# A nanobody against an SCP domain protein from Coemansia

Our starting design is a nanobody that sits with CDR2 against the helices of its target and CDR3 alongside a strand. The target is an SCP domain-containing protein from the fungus Coemansia, possibly just one domain of it.

Target: MNKLAQDHSNHQSAIKTMTHDDTKPLGDRVTACGIRWGGIAENVAYNSKTVAQAIQAWTNSPGHYQNMIGDYEIVGFGETNLYWTQDFARYL

Starting nanobody: QVQLVESGGALVQPGGSLRLSCAASGFISSFGVVRWYRQAPGKEREWVAGMIVITGATSYEDSVKGRFTISRDDARNTVYLQMNSLKPEDTAVYYCNVLRQRSYWGQGTQVTVSS

Structure prediction before any mutation:
């Protein structure tokens, strides 16, 4: 999951855009990691200077907060040039 | 690798209080999320409470709001669930759970609320 999240942060940095979009939908990207998932979610942020600041920004956002507190079993985290990605999965 | 051991489960009368403990083998500050679940006989395991470790933000399942409080003691490397105003429907095995890169579970502690 960390490589997946880092690759998405690299993608956002390369296009200089905070987005959930990548070359494939998140579900396909998680499946490509060899994970059979029953649920997935993603948080993105831009311009937080530290991990703690990114987590706080997500905590203050109801939708992002629900992803972090939700019933997920694995998490990955990535950062490139202040483009942050947090990916969640629950096994099937 | 994280090991979790719950304790504090007991038989208690309706309206009583109980504090559950979850001792962790790693530093709590290294976890992303700490959660409590419960499973009553014949039912699916359900989420009860959670905390975002870095921010201290907490949330609760609606039926326990105002009665249950999740907390932690970093010095003792322990997570707590304070349960007040207990009801018979709170009877379950309570499980501590943490999410770091992956999810880790304790073995559970039995809470029984009966007159």
């Amino acid at each position: 999951m960390n490589k997946l999240a880092q690759d998405h942060s690299n993608h956002q940095s390369a296009i200089k855009t905070m987005t959930h979009d990548d070359t494939k939908p998140l579900g396909d990207r998680v499946t490509a990691c060899g994970i059979r998932w029953g649920g997935i979610a993603e948080n993105v942020a831009y311009n937080s200077k530290t991990v703690a600041q990114a987590i706080q920004a997500w905590t203050n956002s109801p939708g992002h907060y629900q992803n972090m507190i939700g019933d997920y079993e694995i998490v990955g985290f990535g950062e490139t040039n202040l483009y942050w990605t947090q990916d969640f999965a629950r096994y099937l | 690798q994280v090991q979790l051991v719950e304790s504090g489960g007991a038989l208690v009368q309706p309206g009583g209080s109980l504090r559950l403990s979850c001792a962790a083998s790693g530093f709590i500050s290294s976890f992303g999320v700490v959660r409590w679940y419960r499973q009553a006989p014949g039912k699916e395991r359900e989420w009860v409470a959670g905390m975002i470790v870095i921010t201290g933000a907490t949330s609760y399942e609606d039926s326990v709001k105002g009665r249950f409080t999740i907390s932690r003691d970093d010095a003792r490397n322990t997570v707590y669930l304070q349960m007040n105003s207990l009801k018979p429907e709170d009877t379950a095995v309570y499980y501590c759970n943490v999410l770091r890169q992956r999810s880790y579970w304790g073995q559970g502690t039995q809470v029984t609320v009966s007159s």

Numbering runs sequentially along each chain. Nothing here is measured in a lab: every structure and outcome is a computer prediction. Each round mutates the baseline, the best nanobody so far, and the contact partners I name belong to the target.

1. We begin with serine in place of Thr58, a CDR2 residue whose backbone hydrogen-bonds to the target's Tyr65. The predicted outcome for binding is a large improvement, and this becomes the baseline. Serine makes the same bond, so the contacts don't explain the gain. Perhaps losing the methyl group lets the backbone settle more comfortably.

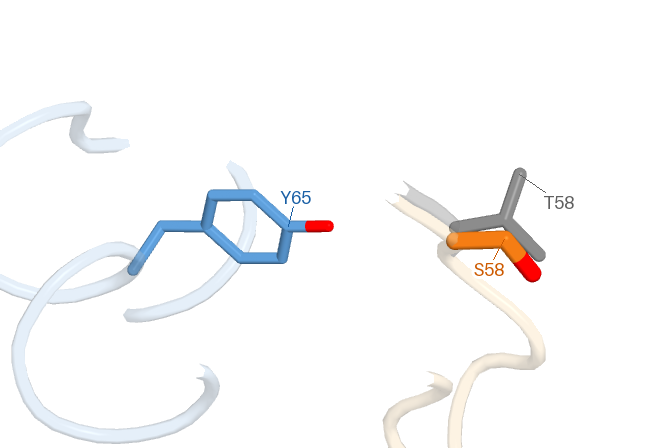
Serine in place of Thr58 near the target's Tyr65, with the old side chain gray, the new one orange and target residues blue. Only one of the repeated predictions is pictured each time, with dashes for its possible hydrogen bonds; the text counts only contacts that most of the models share.

2. Next come asparagine in place of Gly50, valine in place of Ile52 and arginine in place of Ser59, all in CDR2. Gly50 grazes Ile69, Ile52 packs against Tyr65, Met68 and Ile69, and Ser59 hydrogen-bonds to Tyr65 through backbone and side chain. Looking at this trio, the computed verdict is strongly unfavorable. Asn50 bonds to Ile69's backbone and Arg59 to Gln66, but Val52 reaches only Tyr65 and Arg59 abandons it. Those losses probably outweigh the new bonds.

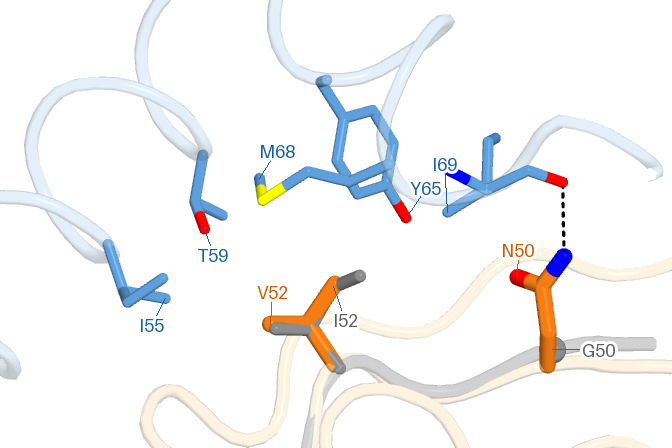
Valine at 52 and asparagine at 50, with the target's Tyr65, Met68 and Ile69.

3. Now we put arginine in place of Phe31, which rests on Val51 from CDR1, and alanine in place of Ser59, Tyr65's partner. Owing to this pair, the modelled complex weakens sharply. Arg31 reaches Val51 and Phe77, while Ala59 keeps the backbone bond to Tyr65 and touches Ile69. Either the charge on a hydrophobic patch or the missing hydroxyl could be responsible.

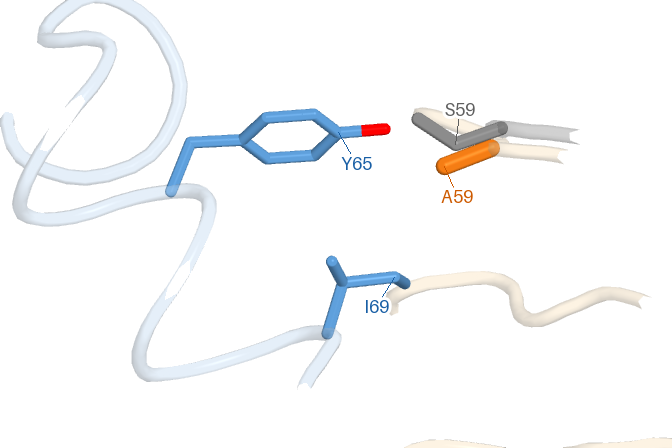
Alanine in place of Ser59, beside the target's Tyr65 and Ile69.

4. We try lysine in place of CDR2's Thr55, which nestles against the target's Ile55, Gln56 and Thr59 and hydrogen-bonds to the last. The variant's predicted affinity drops steeply. No reliable pose emerges, but a long, charged side chain plausibly cannot fit where threonine lies against the helix.

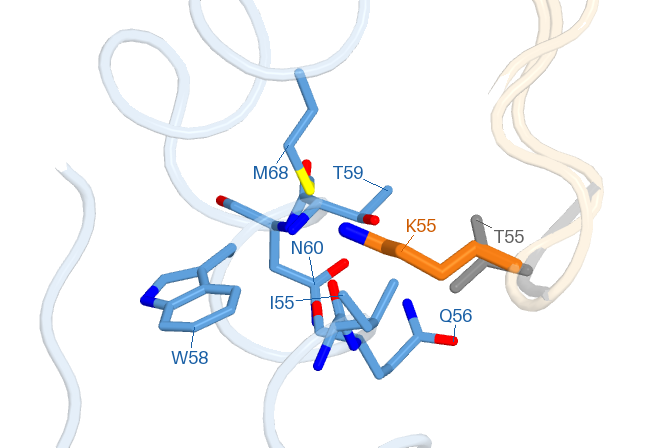
Lysine in place of Thr55, laid onto the earlier design's pose, near the target's Ile55, Gln56 and Thr59.

5. This round has methionine in place of Val34, threonine in place of Ser58 and leucine in place of Arg100. Val34 in CDR1 and Arg100 in CDR3 have no lasting target contact, while Ser58 bonds to Tyr65. The predicted outcome is a large decline, with no dependable placement. Undoing the first round's gain is a likely contributor, though the other mutations may matter too.

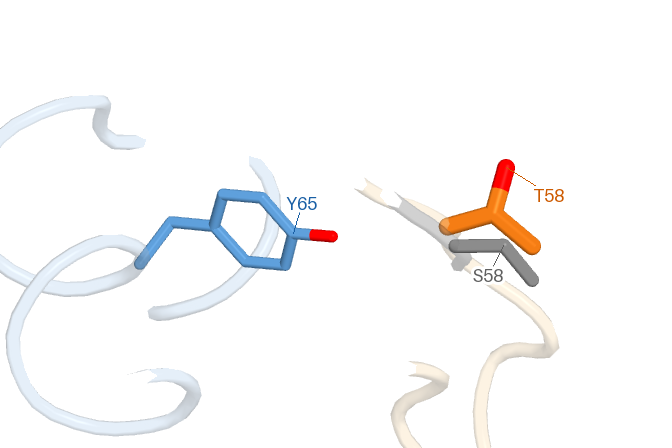
Threonine in place of Ser58, near the target's Tyr65.

6. Here we have isoleucine in place of Phe31, Val51's neighbor, and glycine in place of CDR3's Gln101, which pairs backbone to backbone with Val75. The computed verdict on binding is neutral, so the baseline stays. Ile31 spreads across Val51, Ile55 and Phe77 with no evident benefit. Gly101 keeps the Val75 bond, which needs no side chain.

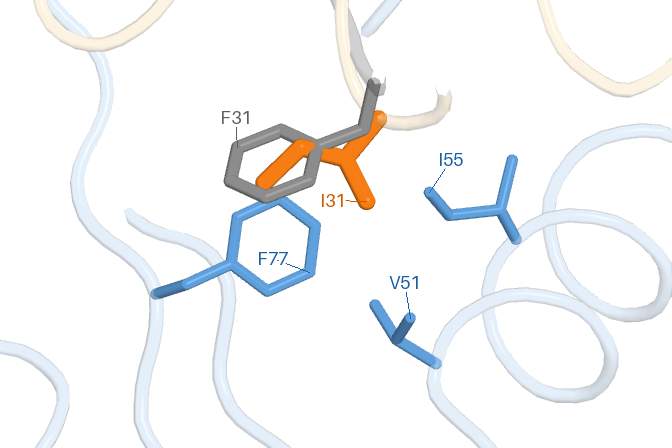
Isoleucine in place of Phe31, with the target's Val51, Ile55 and Phe77.

7. We put isoleucine in place of Thr55, the partner of the target's Thr59, and threonine in place of CDR3's Ser103, which pairs with Glu73's backbone. With these mutations, the modelled complex weakens greatly and its arrangement becomes uncertain. Isoleucine lacks threonine's hydroxyl and both replacements add bulk, so either site may be the trouble.

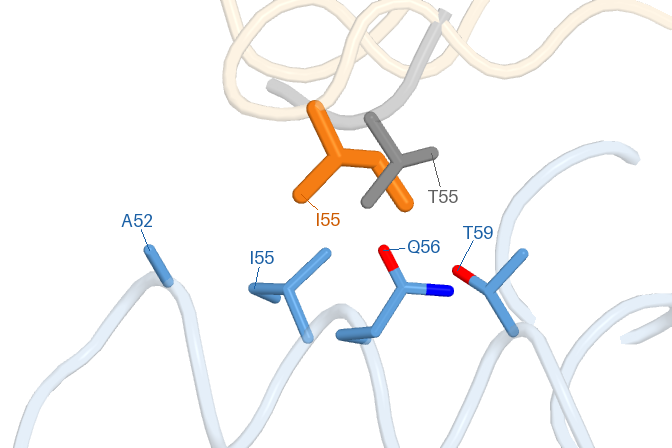
Isoleucine in place of Thr55, near the target's Ala52, Ile55, Gln56 and Thr59.

8. Next are leucine in place of Arg35 and glutamate in place of Gly50. From CDR1, Arg35 hydrogen-bonds to the backbone of the target's loop at Gly70 and Tyr72, while Gly50 brushes Ile69. Predicted affinity falls heavily, and no convincing pose remains. Leucine's side chain cannot make those bonds, and glutamate may crowd the loop or repel the target's Asp71.

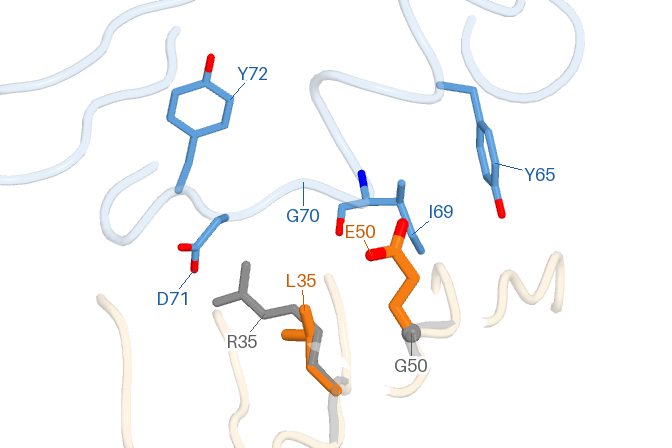
Glutamate at 50 and leucine at 35, laid onto the earlier design's pose, with the target's Ile69, Gly70, Asp71 and Tyr72.

9. Now take histidine in place of Ser59, at Tyr65, and valine in place of Leu99, which lies across Glu73, Ile74 and Val75 from CDR3. The expected outcome for binding is a steep decline. Without a trustworthy pose, we can only infer that histidine is too bulky, valine too short, or both.

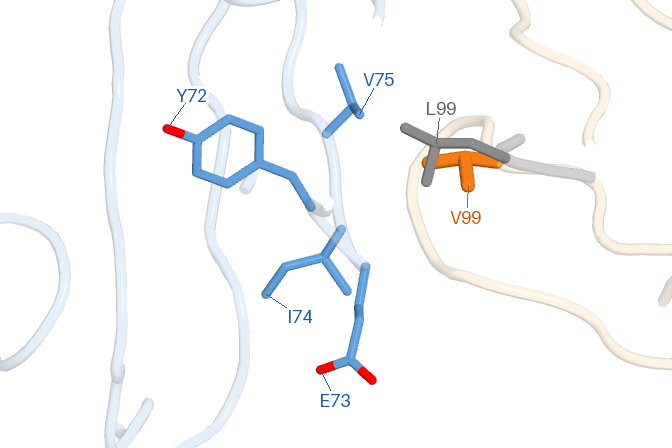
Valine in place of Leu99, with the target's Glu73, Ile74 and Val75.

10. We try serine in place of Phe31, on Val51, and isoleucine in place of Leu99, on the target's strand. For this pair, the computed verdict is very unfavorable, and the pose is unresolved. Serine offers little hydrophobic surface, while isoleucine branches closer to the backbone than leucine and may fit the strand poorly.

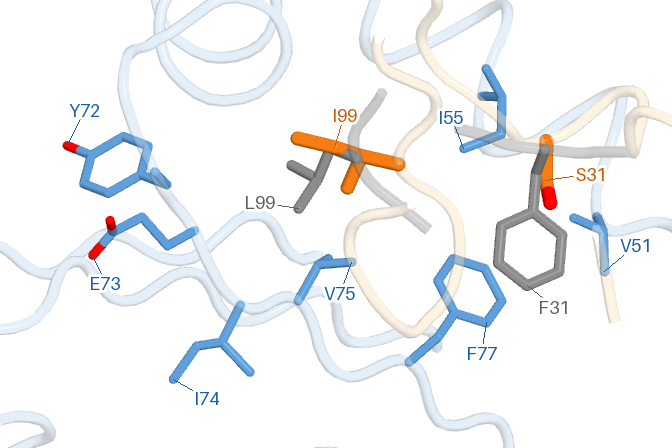
Isoleucine at 99 and serine at 31, with the target's Val51, Ile55, Glu73, Ile74 and Val75.

11. Here are lysine in place of Arg35, which bonds to Gly70 and Tyr72, and methionine in place of CDR2's Ile54, which rests on the target's Ala52 and Ile55. Owing to the pair, the modelled complex strengthens, and both enter the baseline. Lys35 keeps the loop bonds and Met54 also reaches Gln56. Elsewhere, the nanobody's Phe31 picks up Ala52 and its Arg45 forms a salt bridge with Glu73. This suggests a snugger fit, without singling out either mutation.

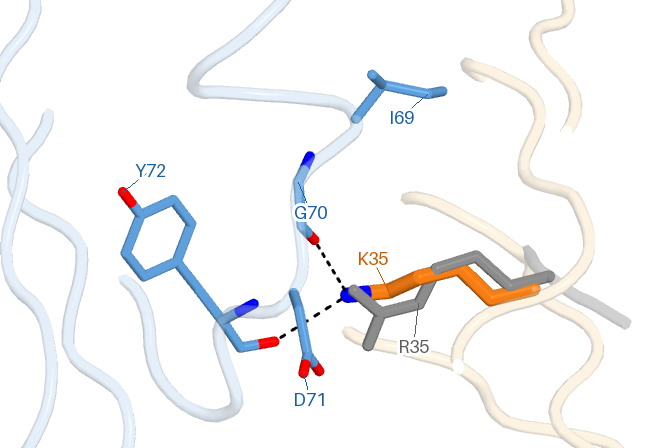
Lysine in place of Arg35, with the target's Ile69, Gly70, Asp71 and Tyr72.

12. We return to isoleucine in place of Phe31, which now touches the target's Val51, Ala52 and Ile55. The variant's predicted affinity is about maintained, and the baseline stands. Ile31 trades Ala52 for Phe77, and the nanobody's Met54 lets go of Gln56. The patch seems to accept either hydrophobic side chain.

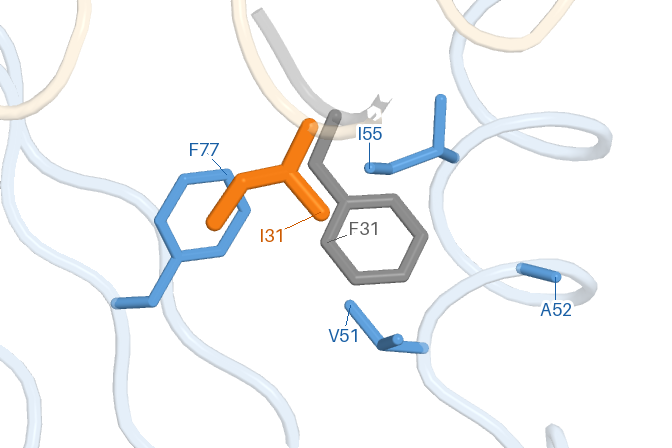
Isoleucine in place of Phe31, with the target's Val51, Ala52, Ile55 and Phe77.

13. Next come leucine in place of Met54, which covers Ala52, Ile55 and Gln56, and glycine in place of Gln101, which touches Asn2 and pairs with Val75. The predicted outcome is an improvement, and we carry both forward. Leu54 holds Ala52 and Ile55, and Gly101 retains just the backbone bond. Contacts only shrink, so they don't account for the result. Shedding flexible side chains might help.

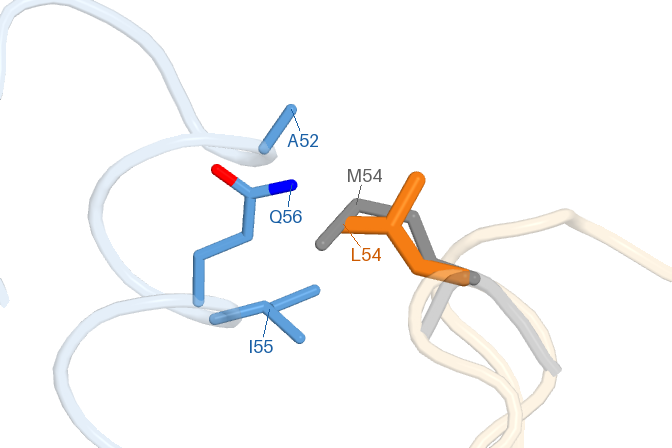
Leucine in place of Met54, with the target's Ala52, Ile55 and Gln56.

14. Now we combine isoleucine in place of Phe31, leucine in place of Arg100 and isoleucine in place of CDR3's Arg102. Phe31 covers Val51, Ala52 and Ile55, Arg100 has no stable partner, and Arg102 skims Glu73 and Ile74. The computed verdict is favorable, and all three join the baseline. Ile31 again trades Ala52 for Phe77, Leu100 still lacks a partner, and Ile102 settles on Ile74. That hydrophobic contact is a plausible cause, since Ile31 alone made little difference earlier, but it is never tested separately.

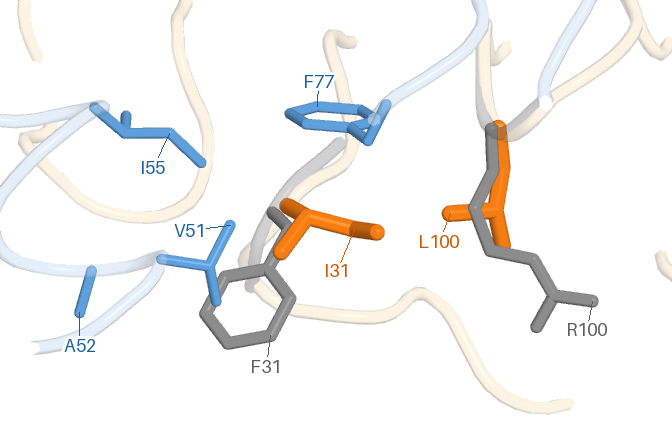
Isoleucine at 31 and leucine at 100, with the target's Val51, Ala52, Ile55 and Phe77.

15. We put glutamate in place of Leu99, which spans Glu73, Ile74 and Val75. Owing to this mutation, the modelled complex weakens severely and has no well-defined pose. Glutamate probably spoils the hydrophobic packing and may repel Glu73. The earlier valine and isoleucine variants hint that shape counts too.

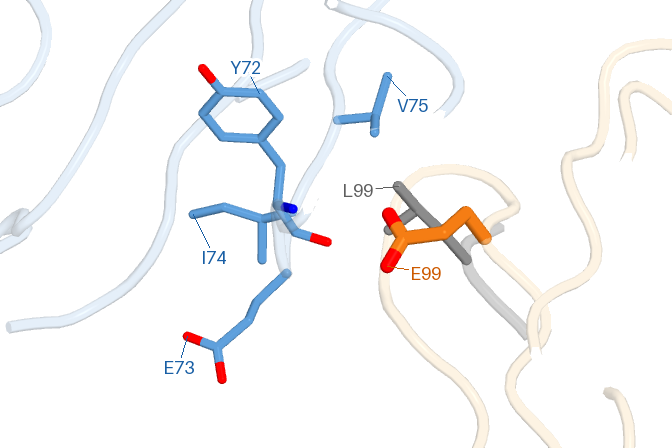
Glutamate in place of Leu99, with the target's Glu73, Ile74 and Val75.

16. We try arginine in place of Ser59, which bonds to Tyr65 and touches Ile69, and asparagine in place of Ser103, whose backbone and hydroxyl both bond to Glu73. Predicted affinity decreases sharply. Arg59 lies against Tyr65, Gln66 and Ile69 without hydrogen bonds, and Asn103 keeps the backbone pairing but loses the side-chain bond. The nanobody's Val33 gains Ile69 and its Ile52 gains Thr59, yet added packing apparently cannot replace the serines' bonds.

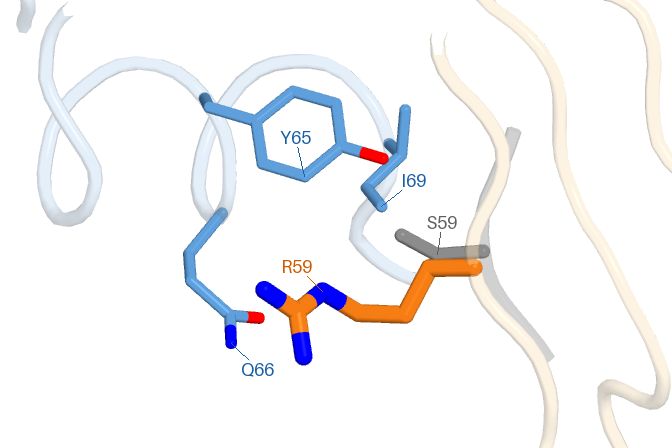
Arginine in place of Ser59, with the target's Tyr65, Gln66 and Ile69.

The best design is therefore the one from round 14, with a confidently modelled interface and predicted binding far better than the start. It carries Ile31, Lys35, Leu54, Ser58, Leu100, Gly101 and Ile102.

Final nanobody: QVQLVESGGALVQPGGSLRLSCAASGFISSIGVVKWYRQAPGKEREWVAGMIVLTGASSYEDSVKGRFTISRDDARNTVYLQMNSLKPEDTAVYYCNVLLGISYWGQGTQVTVSS

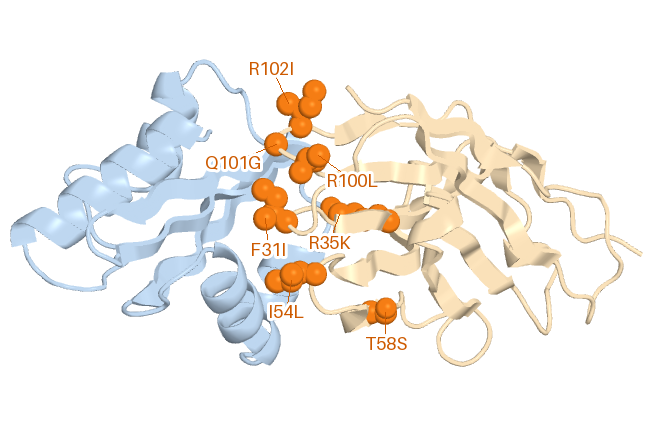
The whole final complex, target pale blue and nanobody pale orange, with side chains that differ from the start as orange spheres.

So what does this target want? On its helices, the predictions favor hydrophobic nanobody side chains: isoleucine or phenylalanine at 31 and leucine at 54 around the target's Val51, Ala52 and Ile55, and isoleucine at 52 against Tyr65, Met68 and Ile69. Alongside these, they favor small hydroxyl residues, with threonine at 55 and serine at 58 and 59.

At the target's loop, the favored design offers a long hydrogen-bond donor, Lys35, to the backbone of Gly70 and Tyr72, while its framework Tyr37 and Trp47 meet Asp71. Along the strand, it pairs backbones through Gly101 and Ser103 and packs with Leu99 and Ile102.

The predictions argue most directly against lysine at 55, threonine at 58 and glutamate at 99. Every variant replacing Gly50, Ser59 or Ser103 also fares far worse, though always with other mutations present. Extra contacts alone do not ensure better predicted binding, especially when they come at the cost of hydrogen bonds to Tyr65.